Designing a small protein to bind the edge of a flavodoxin sheet

An exposed β-strand poses a two-part chemical problem. Its backbone offers hydrogen bonds to a neighboring strand, but water offers them too, so a binder must also fit the surrounding mixture of greasy, polar and charged side chains. Here the target is a flavodoxin from Burkholderiales, and the binder is a 66-residue minibinder. All structures and binding effects described are computational predictions, with no experimental measurements behind them.

Target sequence: MSKSTLIVCYSNTGTSRRVAELLASQFQWPCGEISEDRSRTGTIGMLRCVADSLLRRHPAIRYTGPDPRSFHTVVLIAPIWLYRLAGPMRSFVRDHSSILKRVAVISVMGGQGATNAFSEVDQILGHPPILSASFTAREVDDGSYSSGLEAFGRAVRDSGQKDEAVRPTDLSPSAV

Starting binder: MELRSESVTATAWVERSDSGQRYIVLEFPGGVRFYLKIPADVDDEDVLVREAVAWFRFFDELFKRR

This is the structural model for those sequences.
């Protein structure tokens, strides 16, 4: 039986959505999307984004797509805001923490903050992602990221066959 | 540091999150960066180098497609 992998993305500007669409196309994985009721545009919207980041708020979200419970592995794709995981993805991870047993994470960033996002996911779930990767928005915009995205997907697909974390086996003396 | 095979060159370094978790970072051509958590009790530089090499070989094989 083929393994089931679900892609869940959140995107404010569309860059993370483009990453999710390419990955889904490469591996024929279904994709769901996180959305919000409230606009983040305009002066008031910008102030809400700043307040959410400074106050570590958990914005209300809607999820449209297949039920994550039905999948062995979930790939989370989200941007970095102010050096942290975008708030709506944080809400999603917290809301589903009891069922997200195997996750892989792709962050889309302007420069820094990816380790904070991976650490946030680890802390909320109580276990680290099986694979964590980042791309810059420029790499997505010019398309140079596509071979790296394919390598990411192969690692996730191949590891799912054995229900194991993605890592080499010959040098893990500190895997404790 | 720079890691090299017949087909690919990658750069490896260590980054910390704000909470203090450490990651080996491997950056490959095209800009993908893989982040590999370092357990809190690992401080030996030689161990970290061996882990980075092992991960590099793992991803290098994925890029080559076997």
């Amino acid at each position: 039986m083929s393994k089931s992998t679900l892609i869940v993305c959140y995107s404010n500007t569309g860059t993370s959505r483009r990453v999710a669409e390419l990955l889904a196309s490469q591996f024929q994985w279904p994709c769901g999307e996180i959305s919000e009721d409230r606009s983040r545009t305009g002066t008031i919207g910008m102030l809400r984004c700043v307040a959410d980041s400074l106050l570590r708020r958990h914005p209300a979200i809607r999820y449209t797509g297949p039920d994550p419970r039905s999948f062995h592995t979930v790939v989370l794709i989200a941007p970095i805001w102010l050096y942290r995981l975008a708030g709506p993805m944080r809400s999603f991870v917290r809301d589903h923490s009891s069922i997200l047993k195997r996750v892989a994470v792709i962050s889309v960033m302007g420069g820094q903050g990816a380790t904070n996002a991976f650490s946030e996911v680890d802390q909320i779930l109580g276990h680290p992602p099986i694979l964590s990767a980042s791309f810059t928005a420029r790499e997505v915009d010019d398309g140079s990221y596509s071979s790296g995205l394919e390598a990411f997907g192969r690692a996730v697909r191949d590891s799912g066959q054995k229900d194991e974390a993605v890592r080499p086996t010959d040098l893990s003396p500190s895997a404790v | 540091m720079e890691l090299r095979s017949e087909s690919v060159t990658a750069t490896a370094w260590v980054e910390r999150s704000d909470s203090g978790q450490r990651y080996i970072v491997l950056e490959f051509p095209g800009g993908v960066r893989f982040y590999l958590k370092i357990p809190a009790d690992v401080d030996d530089e030689d161990v970290l180098v061996r882990e980075a090499v092992a991960w590099f070989r793992f991803f290098d094989e994925l890029f080559k497609r076997r």

The binder's fourth strand pairs with the target's edge, R33 with target S134 and Y35 with target S132. Its neighboring strands face the target helix bearing T115 and S119, while its own helix meets the one bearing A151 and R154. Residues numbered above 66 always belong to the target. Each design is compared with the parent, the best design so far, which changes only when a design improves on it.

Q: What do V32G, F34Y and R65I do to the starting binder?

A: Predicted affinity is about unchanged. Glycine gives up the strand's packing against target F135 and G148, while Y34 leaves L131 but hydrogen-bonds to the G148 backbone. I65 removes a positive charge from beside target R154 and packs against it. Gains and losses may cancel.

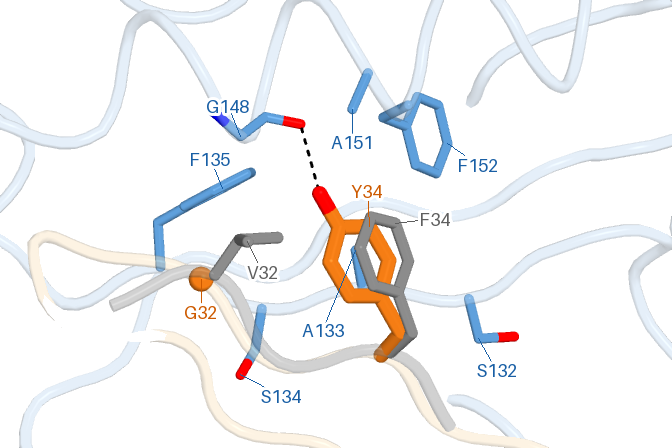
F34Y and V32G near target A133, F135, G148 and F152, with old side chains gray, new ones orange and target residues blue. Throughout, dashed lines are the polar contacts of just the one model drawn; the description keeps to bonds found in a majority of the models.

Q: How about R65Q and R66Q at the binder's C-terminus?

A: Predicted affinity rises, and this design becomes the parent. R65 sat near target R154, like charge against like, whereas neutral Q65 hydrogen-bonds to it. R66 had no stable partner, but Q66 hydrogen-bonds to S147 and rests against E150. Relieved repulsion and new polar contacts could both contribute.

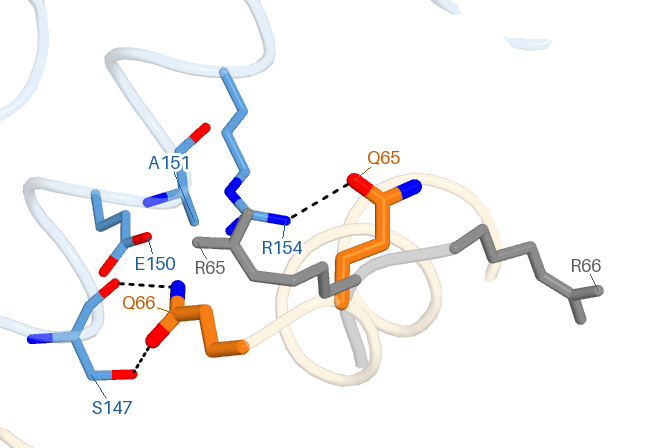
R65Q and R66Q near target S147, E150 and R154, with the old binder overlaid on the new pose.

Q: What follows from S19A, V32G and Y35S?

A: The predicted effect is neutral. A19 loses a hydrogen bond to target S119, and G32 loses its packing. Y35 spread across target A114, T115, F118 and S132 to S134; serine keeps only the F118 contact and the backbone pairing. The binder shifts, and its E15 and S17 hydrogen-bond to T115 and S119, perhaps compensating.

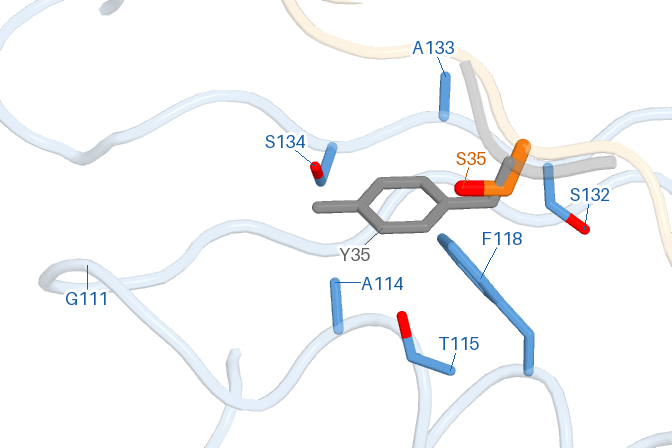
Y35S beside target T115, F118, S132 and S134.

Q: How does the parent respond to Y23W and F59T?

A: Predicted affinity falls. On the third strand, W23 packs against target T115 and F118 much as tyrosine did, though its hydrogen bond moves from the S119 backbone to the side chain. In the helix, the smaller, more polar T59 cannot reach target L131 as phenylalanine did. That lost hydrophobic contact is a plausible cost.

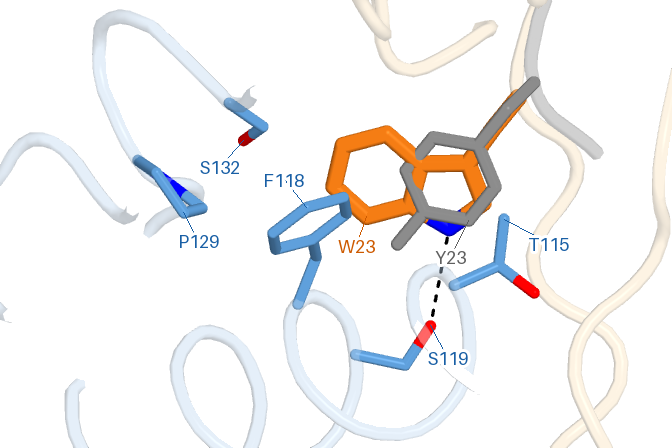
Y23W beside target T115, F118 and S119.

Q: What happens with Q21L, Y35R and P39T?

A: The predicted effect is negative. L21 settles against target S119, which glutamine only grazed, while T39 loses a loop contact with V176. R35 keeps the strand pairing and hydrogen-bonds to T115 and S134, but packs less extensively than tyrosine. Confining a charge here without an acidic partner may be costly.

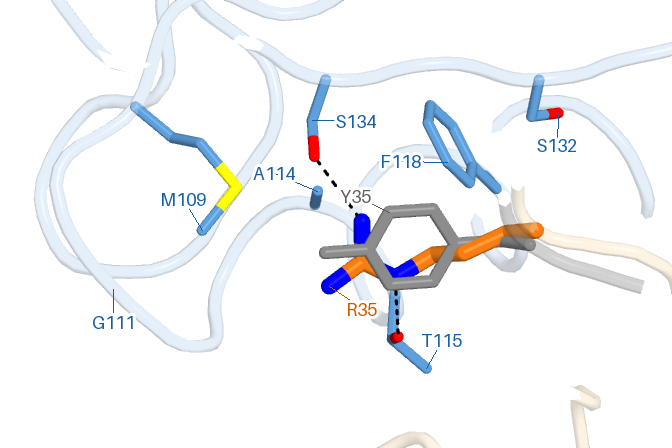
Y35R among target A114, T115, F118 and S134.

Q: What comes of P39I and F58Y?

A: Predicted affinity holds about steady. I39 also loses target V176, suggesting that this contact matters little. On the helix, Y58 retains phenylalanine's packing against A155, V166 and P168, though not R167, and its hydroxyl finds no target partner.

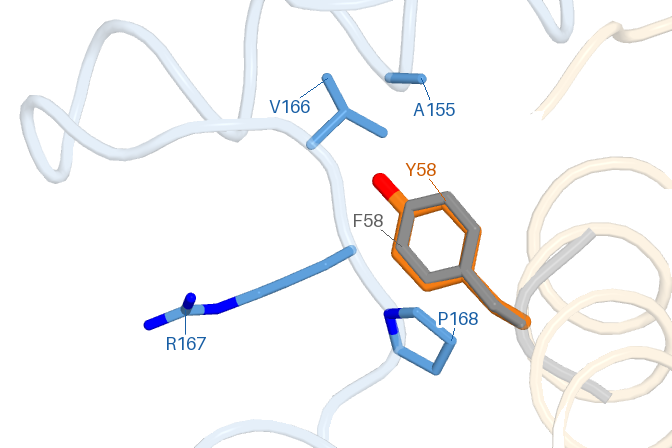
F58Y beside target A155, V166, R167 and P168.

Q: Where do R16Y, R33Q and Q66D lead?

A: Predicted affinity falls. Y16 gains a backbone hydrogen bond to target T115, and Q33 adds a side-chain bond to S134, although binder Y35 loses its own. D66 forfeits all of glutamine's contacts with S147 and E150. A short, negative side chain probably suits the neighborhood of acidic E150 poorly.

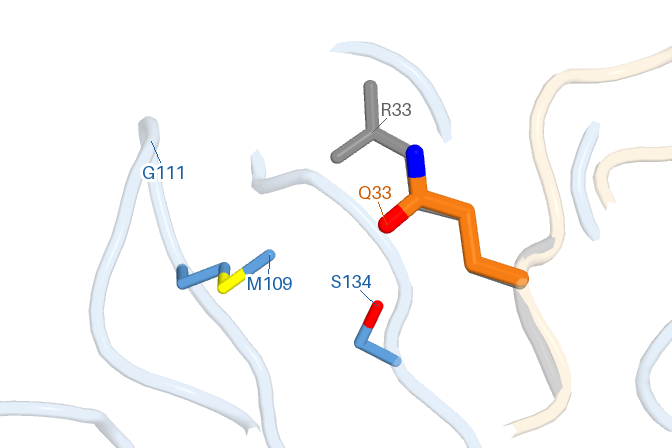
R33Q near target M109, G111 and S134.

Q: And G30Q, V32L and Q65H?

A: Their predicted effect is negative. Loop residue Q30 reaches target E139 and S144, and L32 keeps valine's packing while adding a backbone bond to E139. However, H65 lacks glutamine's side-chain bond to R154, and binder Y35 again loses its hold on A133 and S134. These losses may outweigh the additions.

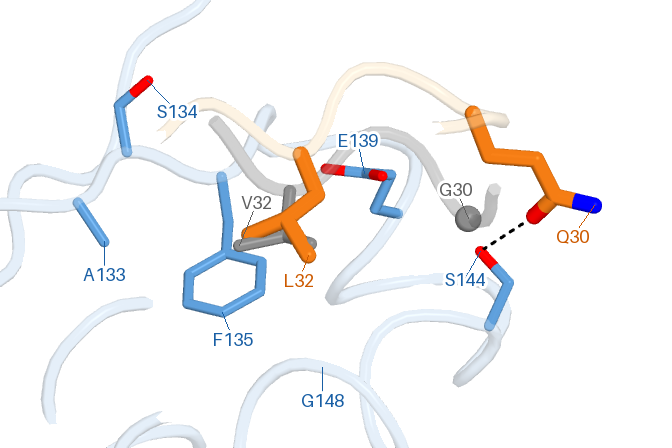
V32L and G30Q near target F135, E139, S144 and G148.

Q: What is the result of Q21I, Y35S and V47E?

A: Predicted affinity rises, making this the new parent, with Q65 and Q66 retained. I21 packs on target S119, and S35 again keeps just the F118 contact and backbone pairing. Helix residue 47 has no lasting target contact before or after. Binder E15 and S17 gain hydrogen bonds to T115 and S119, perhaps because a smaller residue 35 lets the sheet settle differently. Those bonds also appeared in the design containing R35, so they cannot be the whole explanation, and no substitution earns sole credit.

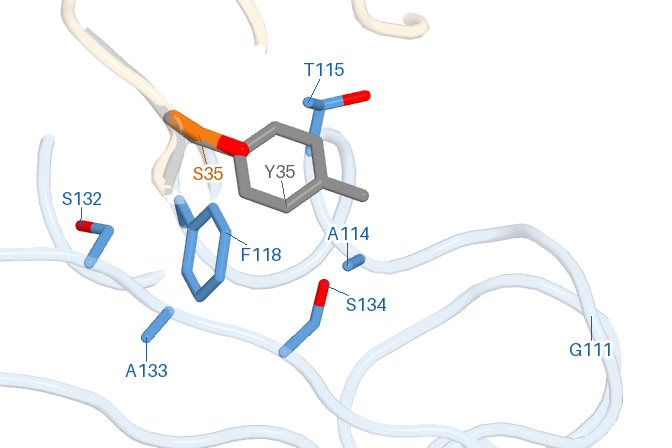
Y35S near target A114, T115, F118 and S132.

Q: How does this parent take V32G, D44S and E51F?

A: There is little change in predicted affinity. G32 again gives up packing on target F135 and G148, loop position 44 stays out of contact, and F51 rests on L171 as glutamate did. V32G has now appeared in three neutral designs, suggesting that valine is dispensable.

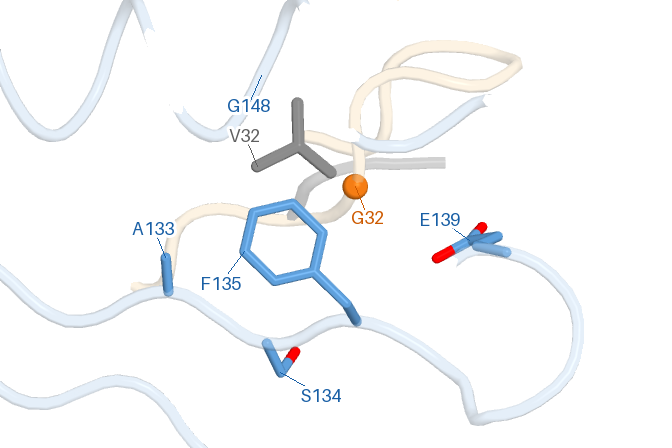
V32G beside target F135, E139 and G148.

Q: What about G30V and L36F?

A: The predicted effect is again neutral. V30, like glycine, only brushes target S144 and Y145, while strand residue 36 goes from no stable contact to grazing L131. Neither larger side chain finds much to bury against the target.

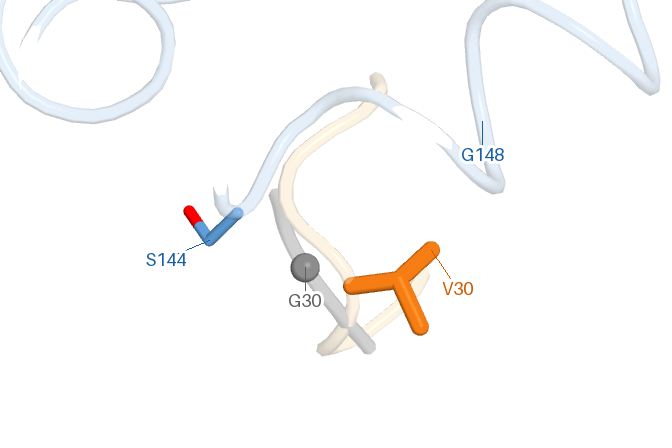
G30V near target S144 and G148.

Q: What do K37R, F59T and Q65L bring?

A: Predicted affinity falls sharply. On the pairing strand, R37 preserves lysine's salt bridge to target D122 and its packing on P128. T59 again loses L131, and nonpolar L65 cannot replace glutamine's hydrogen bond to R154. The two helix substitutions are the likelier causes.

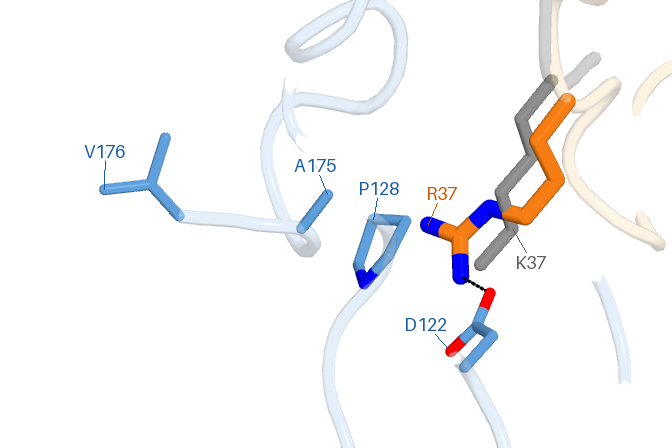
K37R beside target D122 and P128.

Q: How do K37F, P39K and L62A fare?

A: The predicted effect is strongly negative. F37 still touches target P128 but has no charge to pair with D122. On the helix, the smaller A62 contacts A151 in place of A155, and position 39 remains unengaged. The broken salt bridge and reduced hydrophobic bulk could both matter.

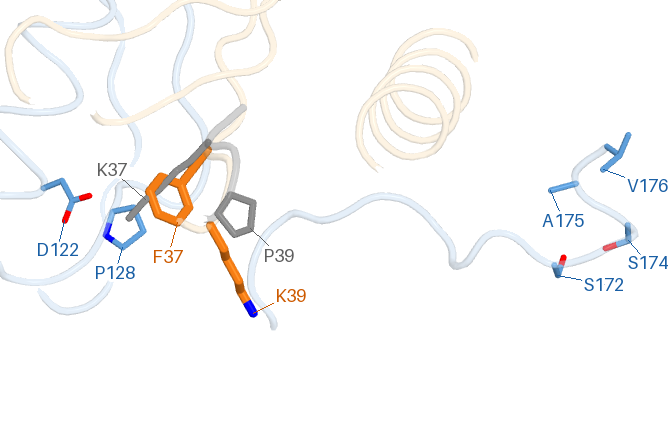
K37F and P39K near target D122, P128 and V176.

Q: What happens with S17T and R33T?

A: Predicted affinity falls. T17 packs on target T115 and N116 but loses serine's hydrogen bond to S119, and binder S19 loses its bond there too. In this parent, R33 lies against M109 and forms a salt bridge with E139. Threonine keeps only the backbone pairing, so both substitutions remove potentially useful polar contacts.

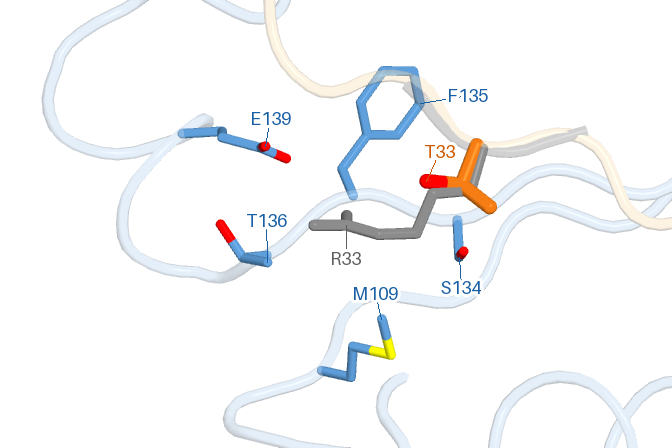
R33T near target M109, S134 and E139.

Q: What is the effect of F34H and S35Q?

A: A large fall in affinity is predicted. F34 packed against target L131, A133 and F152; the more polar histidine exchanges all that for a hydrogen bond to the S132 backbone. Q35 moves from F118 to T115, and its bonds to S132 no longer include the backbone-to-backbone pairing. Together they appear to disrupt the center of the interface.

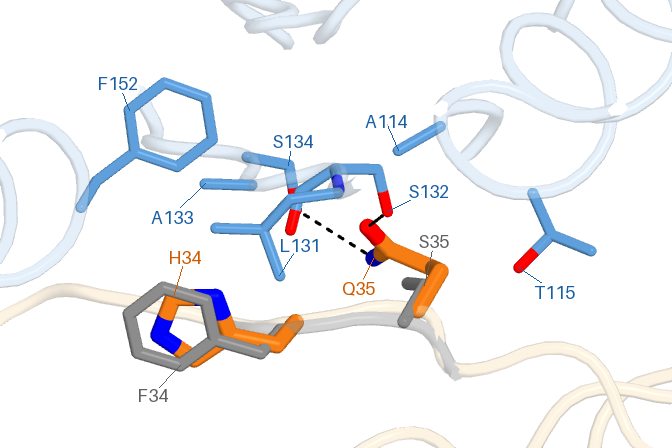
F34H and S35Q near target T115, L131, S132 and F152.

Q: What do S35Y, P39R and F63L do?

A: The predicted effect is negative. Y35 regains its broad contacts, but binder E15 and S17 lose their hydrogen bonds to target T115 and S119. On the helix, L63 keeps S147 and A151 but loses G148, while position 39 still has no partner. This fits a preference for serine at 35, although F63L could also be responsible.

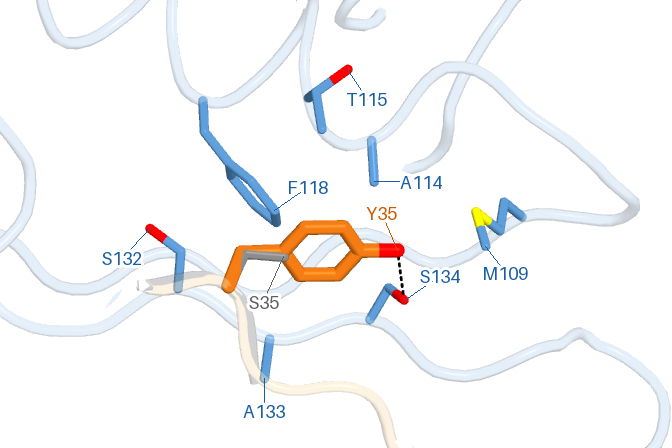
S35Y among target T115, F118, S132 and S134.

The best design overall carries Q21I, Y35S, V47E, R65Q and R66Q. Its interface is confidently modelled, and its predicted affinity exceeds that of the starting binder.

Final binder: MELRSESVTATAWVERSDSGIRYIVLEFPGGVRFSLKIPADVDDEDELVREAVAWFRFFDELFKQQ

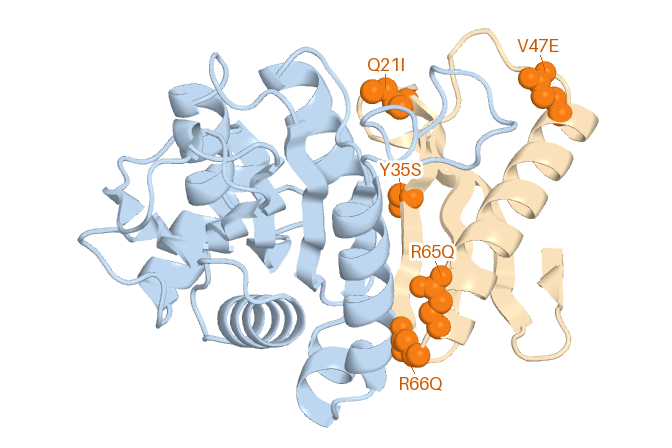
The whole final complex, with the target pale blue, the binder pale orange and side chains that differ from the start as orange spheres.

Because substitutions came in groups, preferences at individual positions are inferences. The predictions favor a binder strand paired through positions 33 and 35 with target S134 and S132, with an aromatic residue at 34 against A133 and F152, and F59 against L131. They favor positive side chains at 33 and 37, facing E139 and D122, and neutral glutamines at 65 and 66, facing R154 and S147.

On the sheet, the favored combination is a small serine at 35 with I21 and hydrogen-bonding residues at 15 and 17 along the target's T115 and S119. Binder D18, Y23, W55, F58, L62 and F63 complete the modelled interface, while position 32 seems tolerant. The predictions argue against polar replacements for F34 or F59, an uncharged residue at 37, a positive charge beside target R154 and an acid beside target E150.